# Interface substitutions in a minibinder against a glutaredoxin family protein

The target was a glutaredoxin family protein from a Chloroflexota bacterium, and the sequence used may represent one domain of it. The site was a mostly helical surface combining acidic, histidine and nonpolar side chains.

Target sequence: MRVLLYSKADCHLCDAFHFELLDLQSELGFAYEKRHLQENDALFAQFDGYFPVVDIETDEHIRLTSPTSQRQLRARIRQSAVLSAPAQTL

Starting 89-residue minibinder: LEELIRLAERFMREFFRKVEEIIEEAERKGLSKEEMKKKLNKLFSEKIEELEKLYKEYAGRNPRYRRLIRRLIRRVIRIIFRIEARFFN

The second and third helices of the starting binder faced the target from loop residue D10 along the helix bearing H12, D15, A16, H18, F19, L22 and D23. Each trial was compared with the parent sequence, meaning the best design up to that point. All structures and outcomes were computed, so they describe predicted rather than measured binding.

## 1. I73T

The substitution I73T, in binder helix 3, made the modelled interface deteriorate. Both isoleucine and threonine lay against target F19, but the smaller, more polar threonine probably suited the phenyl ring less well. Among other shifts, binder R70 came close to the like-charged target R74. The parent sequence was retained.

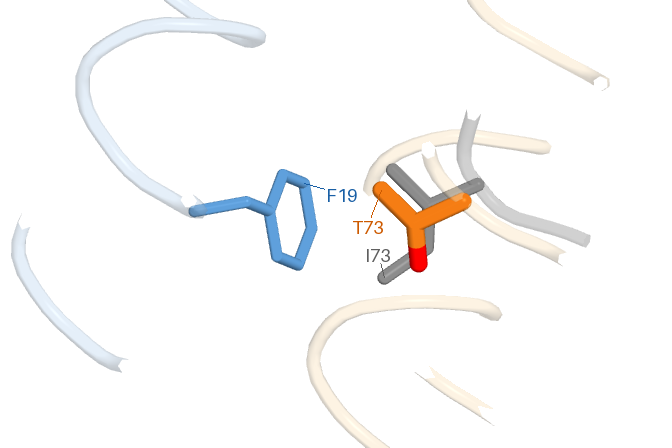
Binder substitution I73T beside target F19, with the old side chain in gray, the new one in orange and the target residue in blue. Here and below, any dashes link polar atoms that lie close in one sampled model; the description keeps to bonds found in a majority of the models.

## 2. I48L, L68V and F88M

With I48L, L68V and F88M together, the modelled interface improved. In helix 2, L48 lay against target D15 and F19, as isoleucine had, while positions 68 and 88 in helix 3 made no lasting target contact before or after.

Elsewhere, binder N41 gained a hydrogen bond to target H12, and binder L51 and E52 reached target F19 and L22, respectively. Binder Y55 lost its hydrogen bond to the backbone of target D23, and binder I77 lost contact with target D15. Leucine may have let helix 2 settle more closely, although no substitution was tested alone. All three were carried forward.

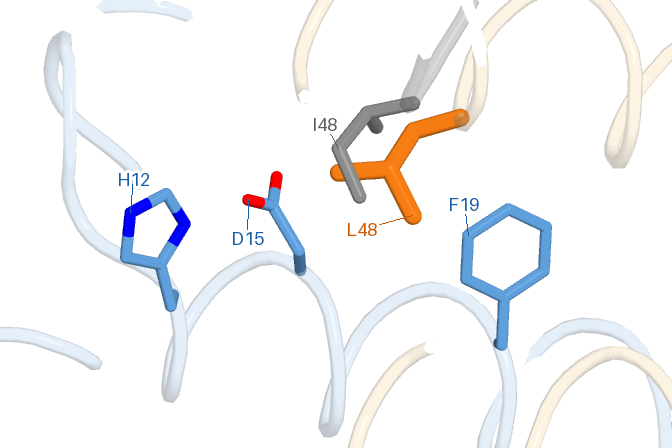
Binder substitution I48L with target H12, D15 and F19.

## 3. F44M

The modelled interface deteriorated sharply with F44M. This helix 2 position still touched target H12, but a flexible thioether may have been a poor replacement for a flat aromatic ring beside the imidazole. A salt bridge between binder R74 and target E20 also disappeared. F44 was kept.

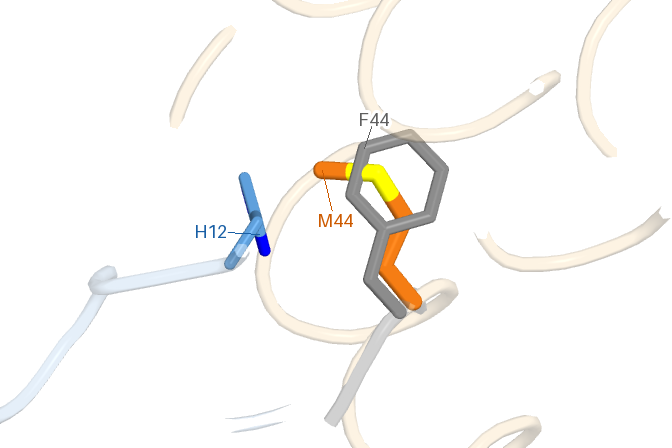
Binder substitution F44M next to target H12.

## 4. E52T, R74K and F81E

Combining E52T, R74K and F81E caused a large deterioration, and the binder could no longer be placed reliably. In the parent sequence, E52 in helix 2 hydrogen-bonded to target H18 and lay against H18, F19 and L22. In helix 3, binder R74 paired with target E20, and F81 covered target H12, L13 and A16. Shortening residue 52 or putting a charge on the largely nonpolar patch under residue 81 could each have been costly, but their effects were not separated. None of the substitutions was adopted.

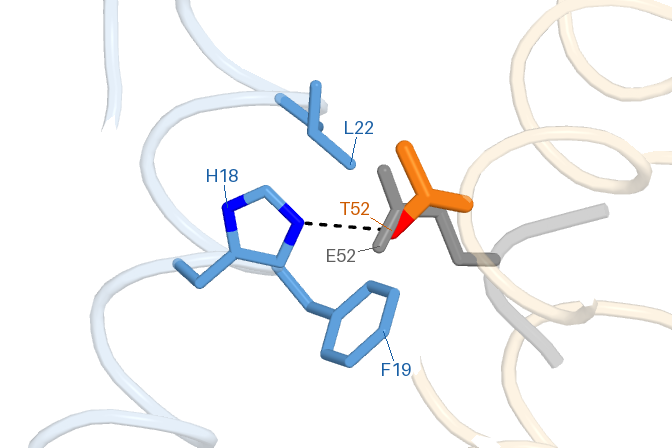
Binder substitution E52T with target H18, F19 and L22.

## 5. I77F

I77F, in helix 3, improved the modelled interface. Isoleucine had touched target A16 and F19, and phenylalanine kept those contacts while extending to D15. The larger ring probably filled the space along the target helix more completely. Binder R74 lost both its salt bridge to target E20 and its proximity to target R74, suggesting that this bridge was dispensable. F77 entered the parent sequence.

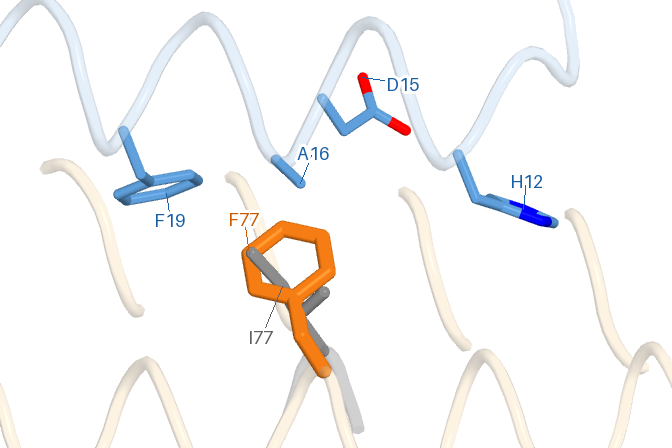
Binder substitution I77F with target H12, D15, A16 and F19.

## 6. E52T

Introduced alone, E52T made the modelled interface deteriorate markedly. Threonine still touched target F19 but lost the hydrogen bond to H18 and the packing against H18 and L22. Binder R70 also approached target R74. The short, branched side chain apparently could not span this stretch of the target, and E52 was retained.

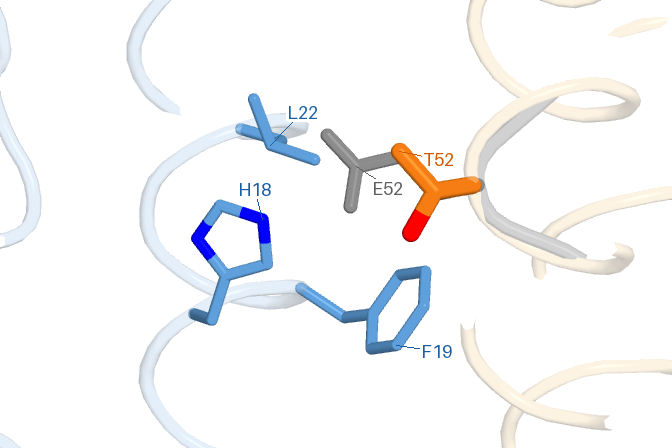
Binder substitution E52T facing target H18, F19 and L22.

## 7. Y55N, R66Q and F77S

A severe deterioration followed Y55N, R66Q and F77S, leaving no dependable binding arrangement. Binder Y55, in helix 2, had rested against target L22 and D23 and hydrogen-bonded to D23 and S26. Binder R66, in helix 3, had formed salt bridges with target D23 and E27. The substitutions removed aromatic surface at positions 55 and 77 along with a complementary charge, and any of these losses may have contributed. The parent sequence stood.

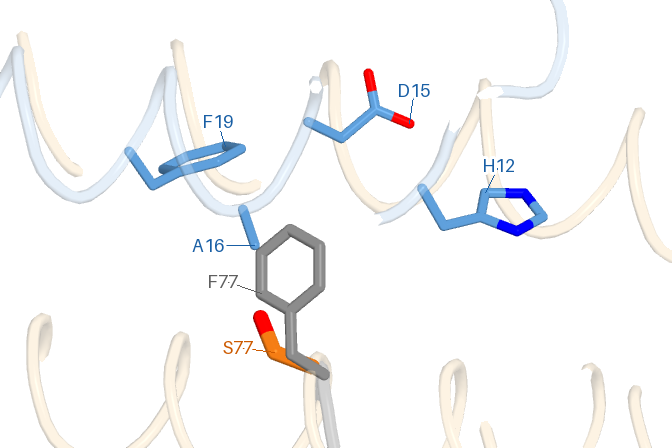
Binder substitution F77S, superimposed on the parent sequence's pose, with target H12, D15, A16 and F19.

## 8. L51F, I73A and I80L

The modelled interface deteriorated greatly with L51F, I73A and I80L. F51 in helix 2 still met target F19, and L80 in helix 3 still met target H12, but A73 had no consistent target contact. Binder L48 also lost target F19, binder E52 lost target L22, and binder Y55 lost its hydrogen bond to target S26. A gap at position 73 and extra bulk at 51 may have disturbed the fit, though neither was isolated. The variant was set aside.

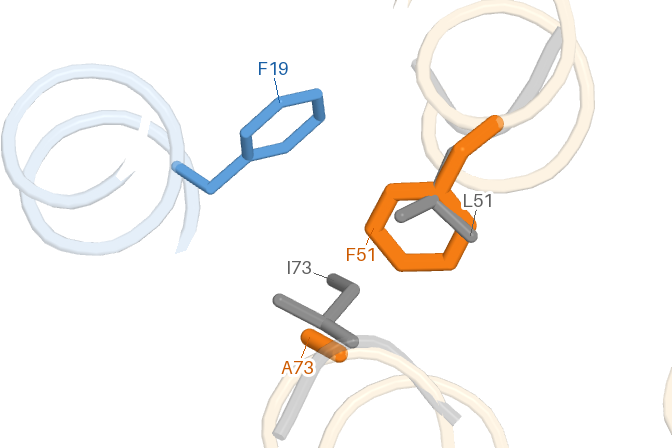
Binder substitutions L51F and I73A around target F19.

## 9. N41H

N41H left the modelled interface essentially unchanged. Like asparagine, histidine at this helix 2 position touched target D10 and hydrogen-bonded to target H12, so either polar side chain appeared able to fill the role. N41 remained in the parent sequence.

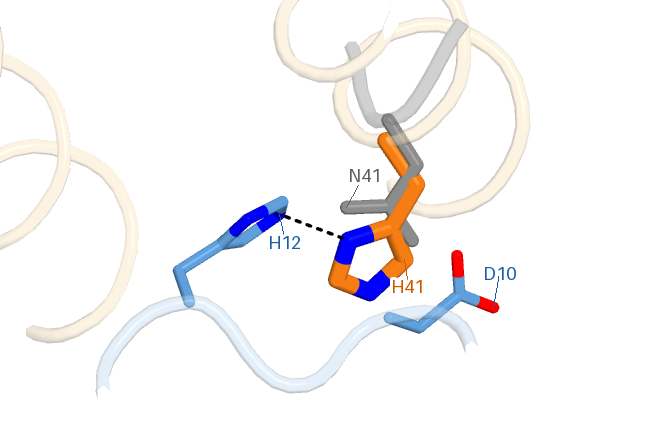
Binder substitution N41H with target D10 and H12.

## 10. L51M, I73E and F77V

Together, L51M, I73E and F77V made the modelled interface deteriorate steeply, and no reliable complex was predicted. The original residues had all contacted target F19. Glutamate would have brought a negative charge to that ring on an already acidic helix, while valine offered less surface than phenylalanine. Both were plausible causes, but their shares could not be assigned. The parent sequence was kept.

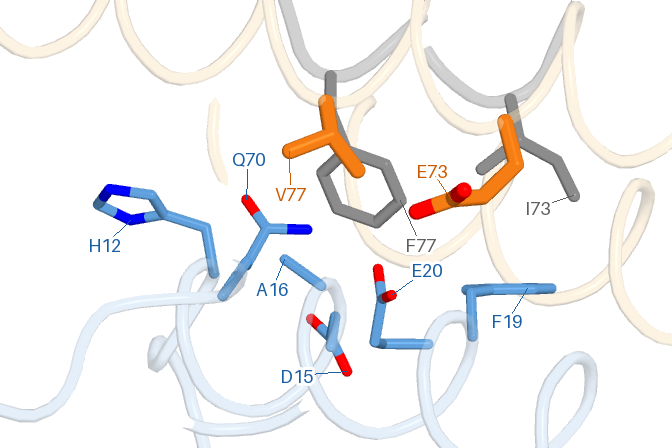
Binder substitutions F77V and I73E with target H12, D15, A16, F19, E20 and Q70.

## 11. L51R

L51R produced a large deterioration in the modelled interface. Leucine had sat against target F19, whereas arginine only grazed it. Binder E52 lost target L22, and binder Y55 lost its packing and hydrogen bond with target D23. New polar contacts from binder R66 and R74 did not compensate, suggesting that position 51 needed nonpolar packing. Leucine was retained.

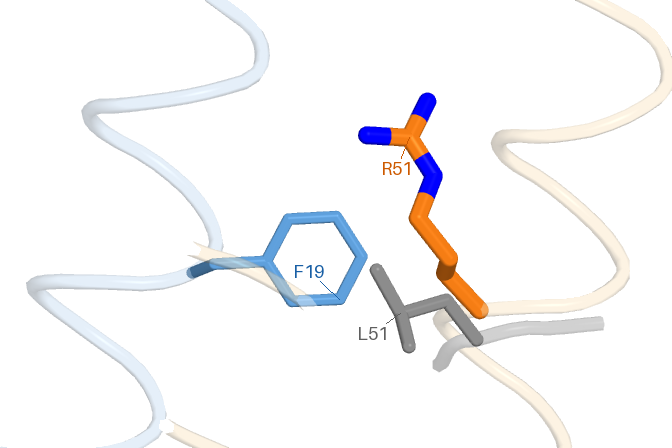
Binder substitution L51R beside target F19.

## 12. F16E

The modelled interface was about the same after F16E. Neither side chain at this helix 1 position made lasting contact with the target, which probably explained the tolerance of so large a chemical change. The substitution was not carried forward.

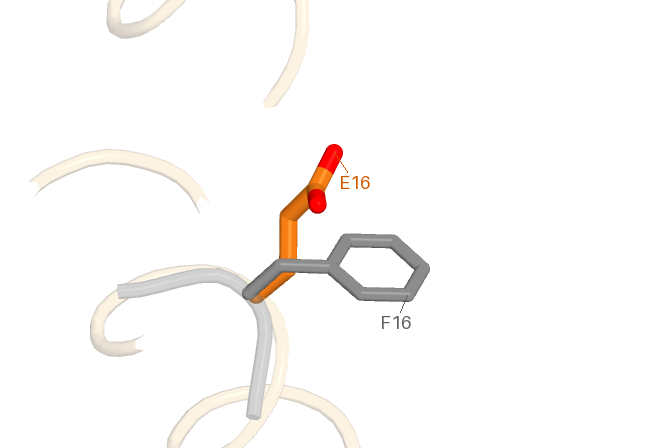
Binder substitution F16E, with no target residue near enough to be drawn.

## 13. E52Q

With E52Q, the modelled interface held steady. Glutamine preserved the hydrogen bond to target H18 and the packing against H18, F19 and L22. Set against the threonine result, this suggested that reach and hydrogen bonding mattered more here than negative charge. The parent sequence kept E52.

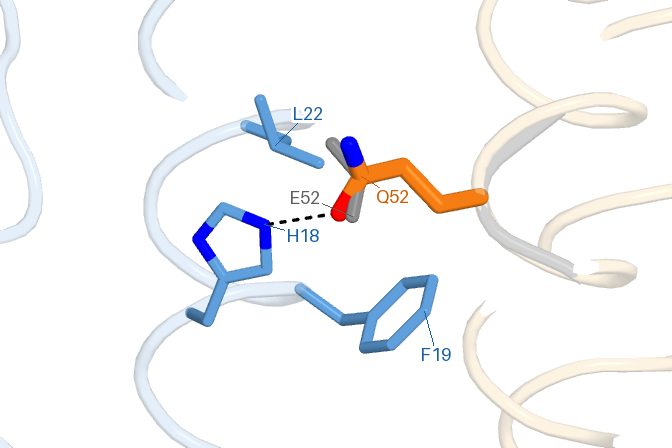
Binder substitution E52Q with target H18, F19 and L22.

## 14. Y55W

Y55W made no appreciable difference to the modelled interface. Tryptophan remained against target L22 and D23 but lacked tyrosine's hydrogen bonds to D23 and S26. Binder R66 gained hydrogen bonds to target S26 and the D23 backbone, while binder R74 moved near target R74. Preserved aromatic packing and the new bonds may have offset the losses. Y55 was retained.

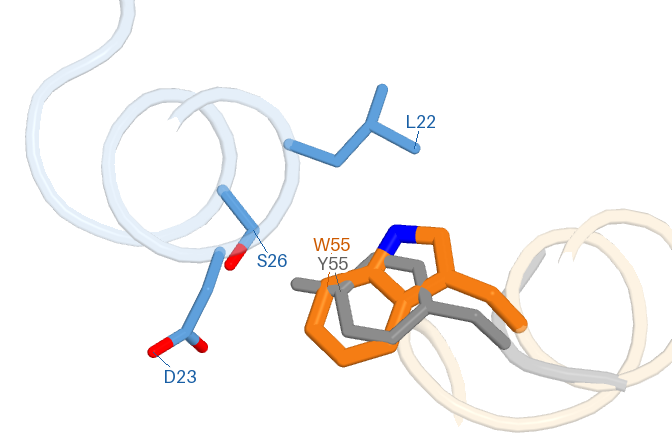
Binder substitution Y55W with target L22, D23 and S26.

## 15. E2R, F16L and I69L

The combination of E2R, F16L and I69L left the modelled interface much as it was. Positions 2 and 16 in helix 1 and position 69 in helix 3 had no persistent target contacts in either form. Binder R66 gained hydrogen bonds to target S26 and the D23 backbone, and binder M88 reached target H12, without evident benefit. The parent sequence was unchanged.

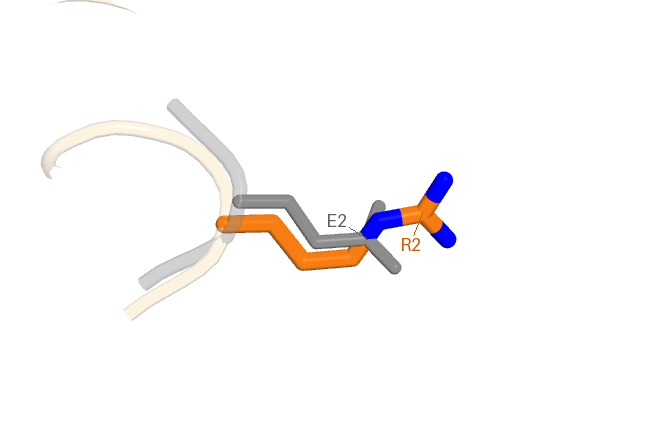
Binder substitution E2R, with no target residue within drawing range.

## 16. F77R

The modelled interface deteriorated heavily with F77R, and the binder's placement became uncertain. Phenylalanine had covered target D15, A16 and F19. Although arginine could in principle pair with D15, its charged, flexible side chain probably matched the nonpolar A16 and F19 poorly. F77 was kept.

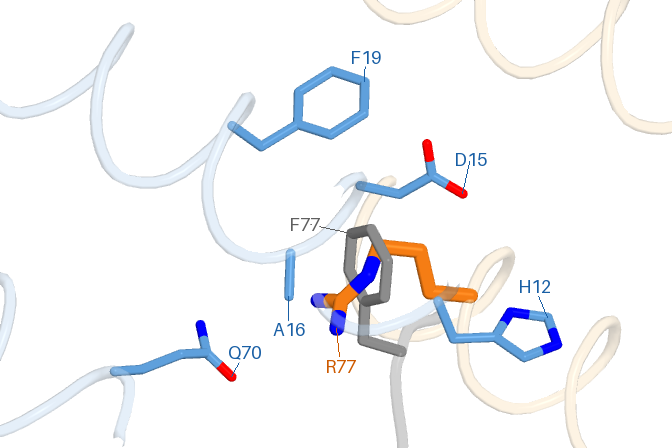
Binder substitution F77R with target H12, D15, A16, F19 and Q70.

## Best design and predicted preferences of the target

The best design carried I48L, L68V, I77F and F88M. Its interface was predicted with confidence and was greatly improved over that of the starting design.

Final sequence: LEELIRLAERFMREFFRKVEEIIEEAERKGLSKEEMKKKLNKLFSEKLEELEKLYKEYAGRNPRYRRVIRRLIRRVFRIIFRIEARFMN

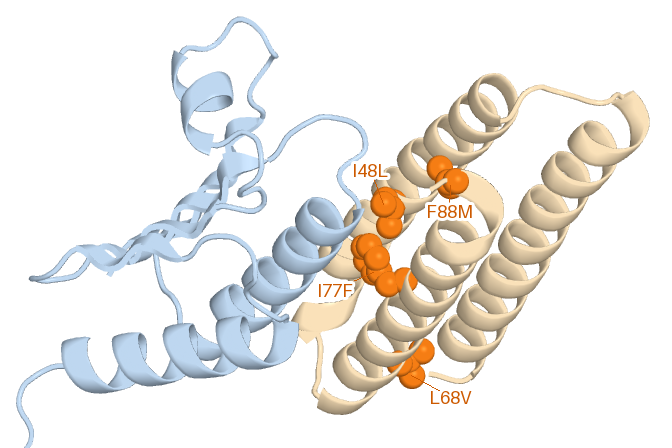
The whole final complex, with the target in pale blue, the binder in pale orange and side chains that differ from the start as orange spheres.

The predictions favored a nonpolar cluster around target F19, formed by binder L48, L51, I73 and F77, with phenylalanine preferred to isoleucine at 77. Target H12 was surrounded by binder F44, I80 and F81, and phenylalanine was strongly preferred to methionine at 44. Positions 80 and 81 were changed only in combinations, so their individual needs remained less certain.

Around this core, the predictions favored a long hydrogen-bonding side chain, glutamate or glutamine, at binder position 52 to reach target H18. They accepted asparagine or histidine at 41, and tyrosine or tryptophan at 55. Binder R66 and R70 supplied positive charge to the acidic patch of target D23 and E27, although neither was tested alone.

The changes to avoid, according to the predictions, were polar or charged residues in the cluster around target F19, shortening binder residue 52, and loss of the aromatic rings at binder positions 44 and 77.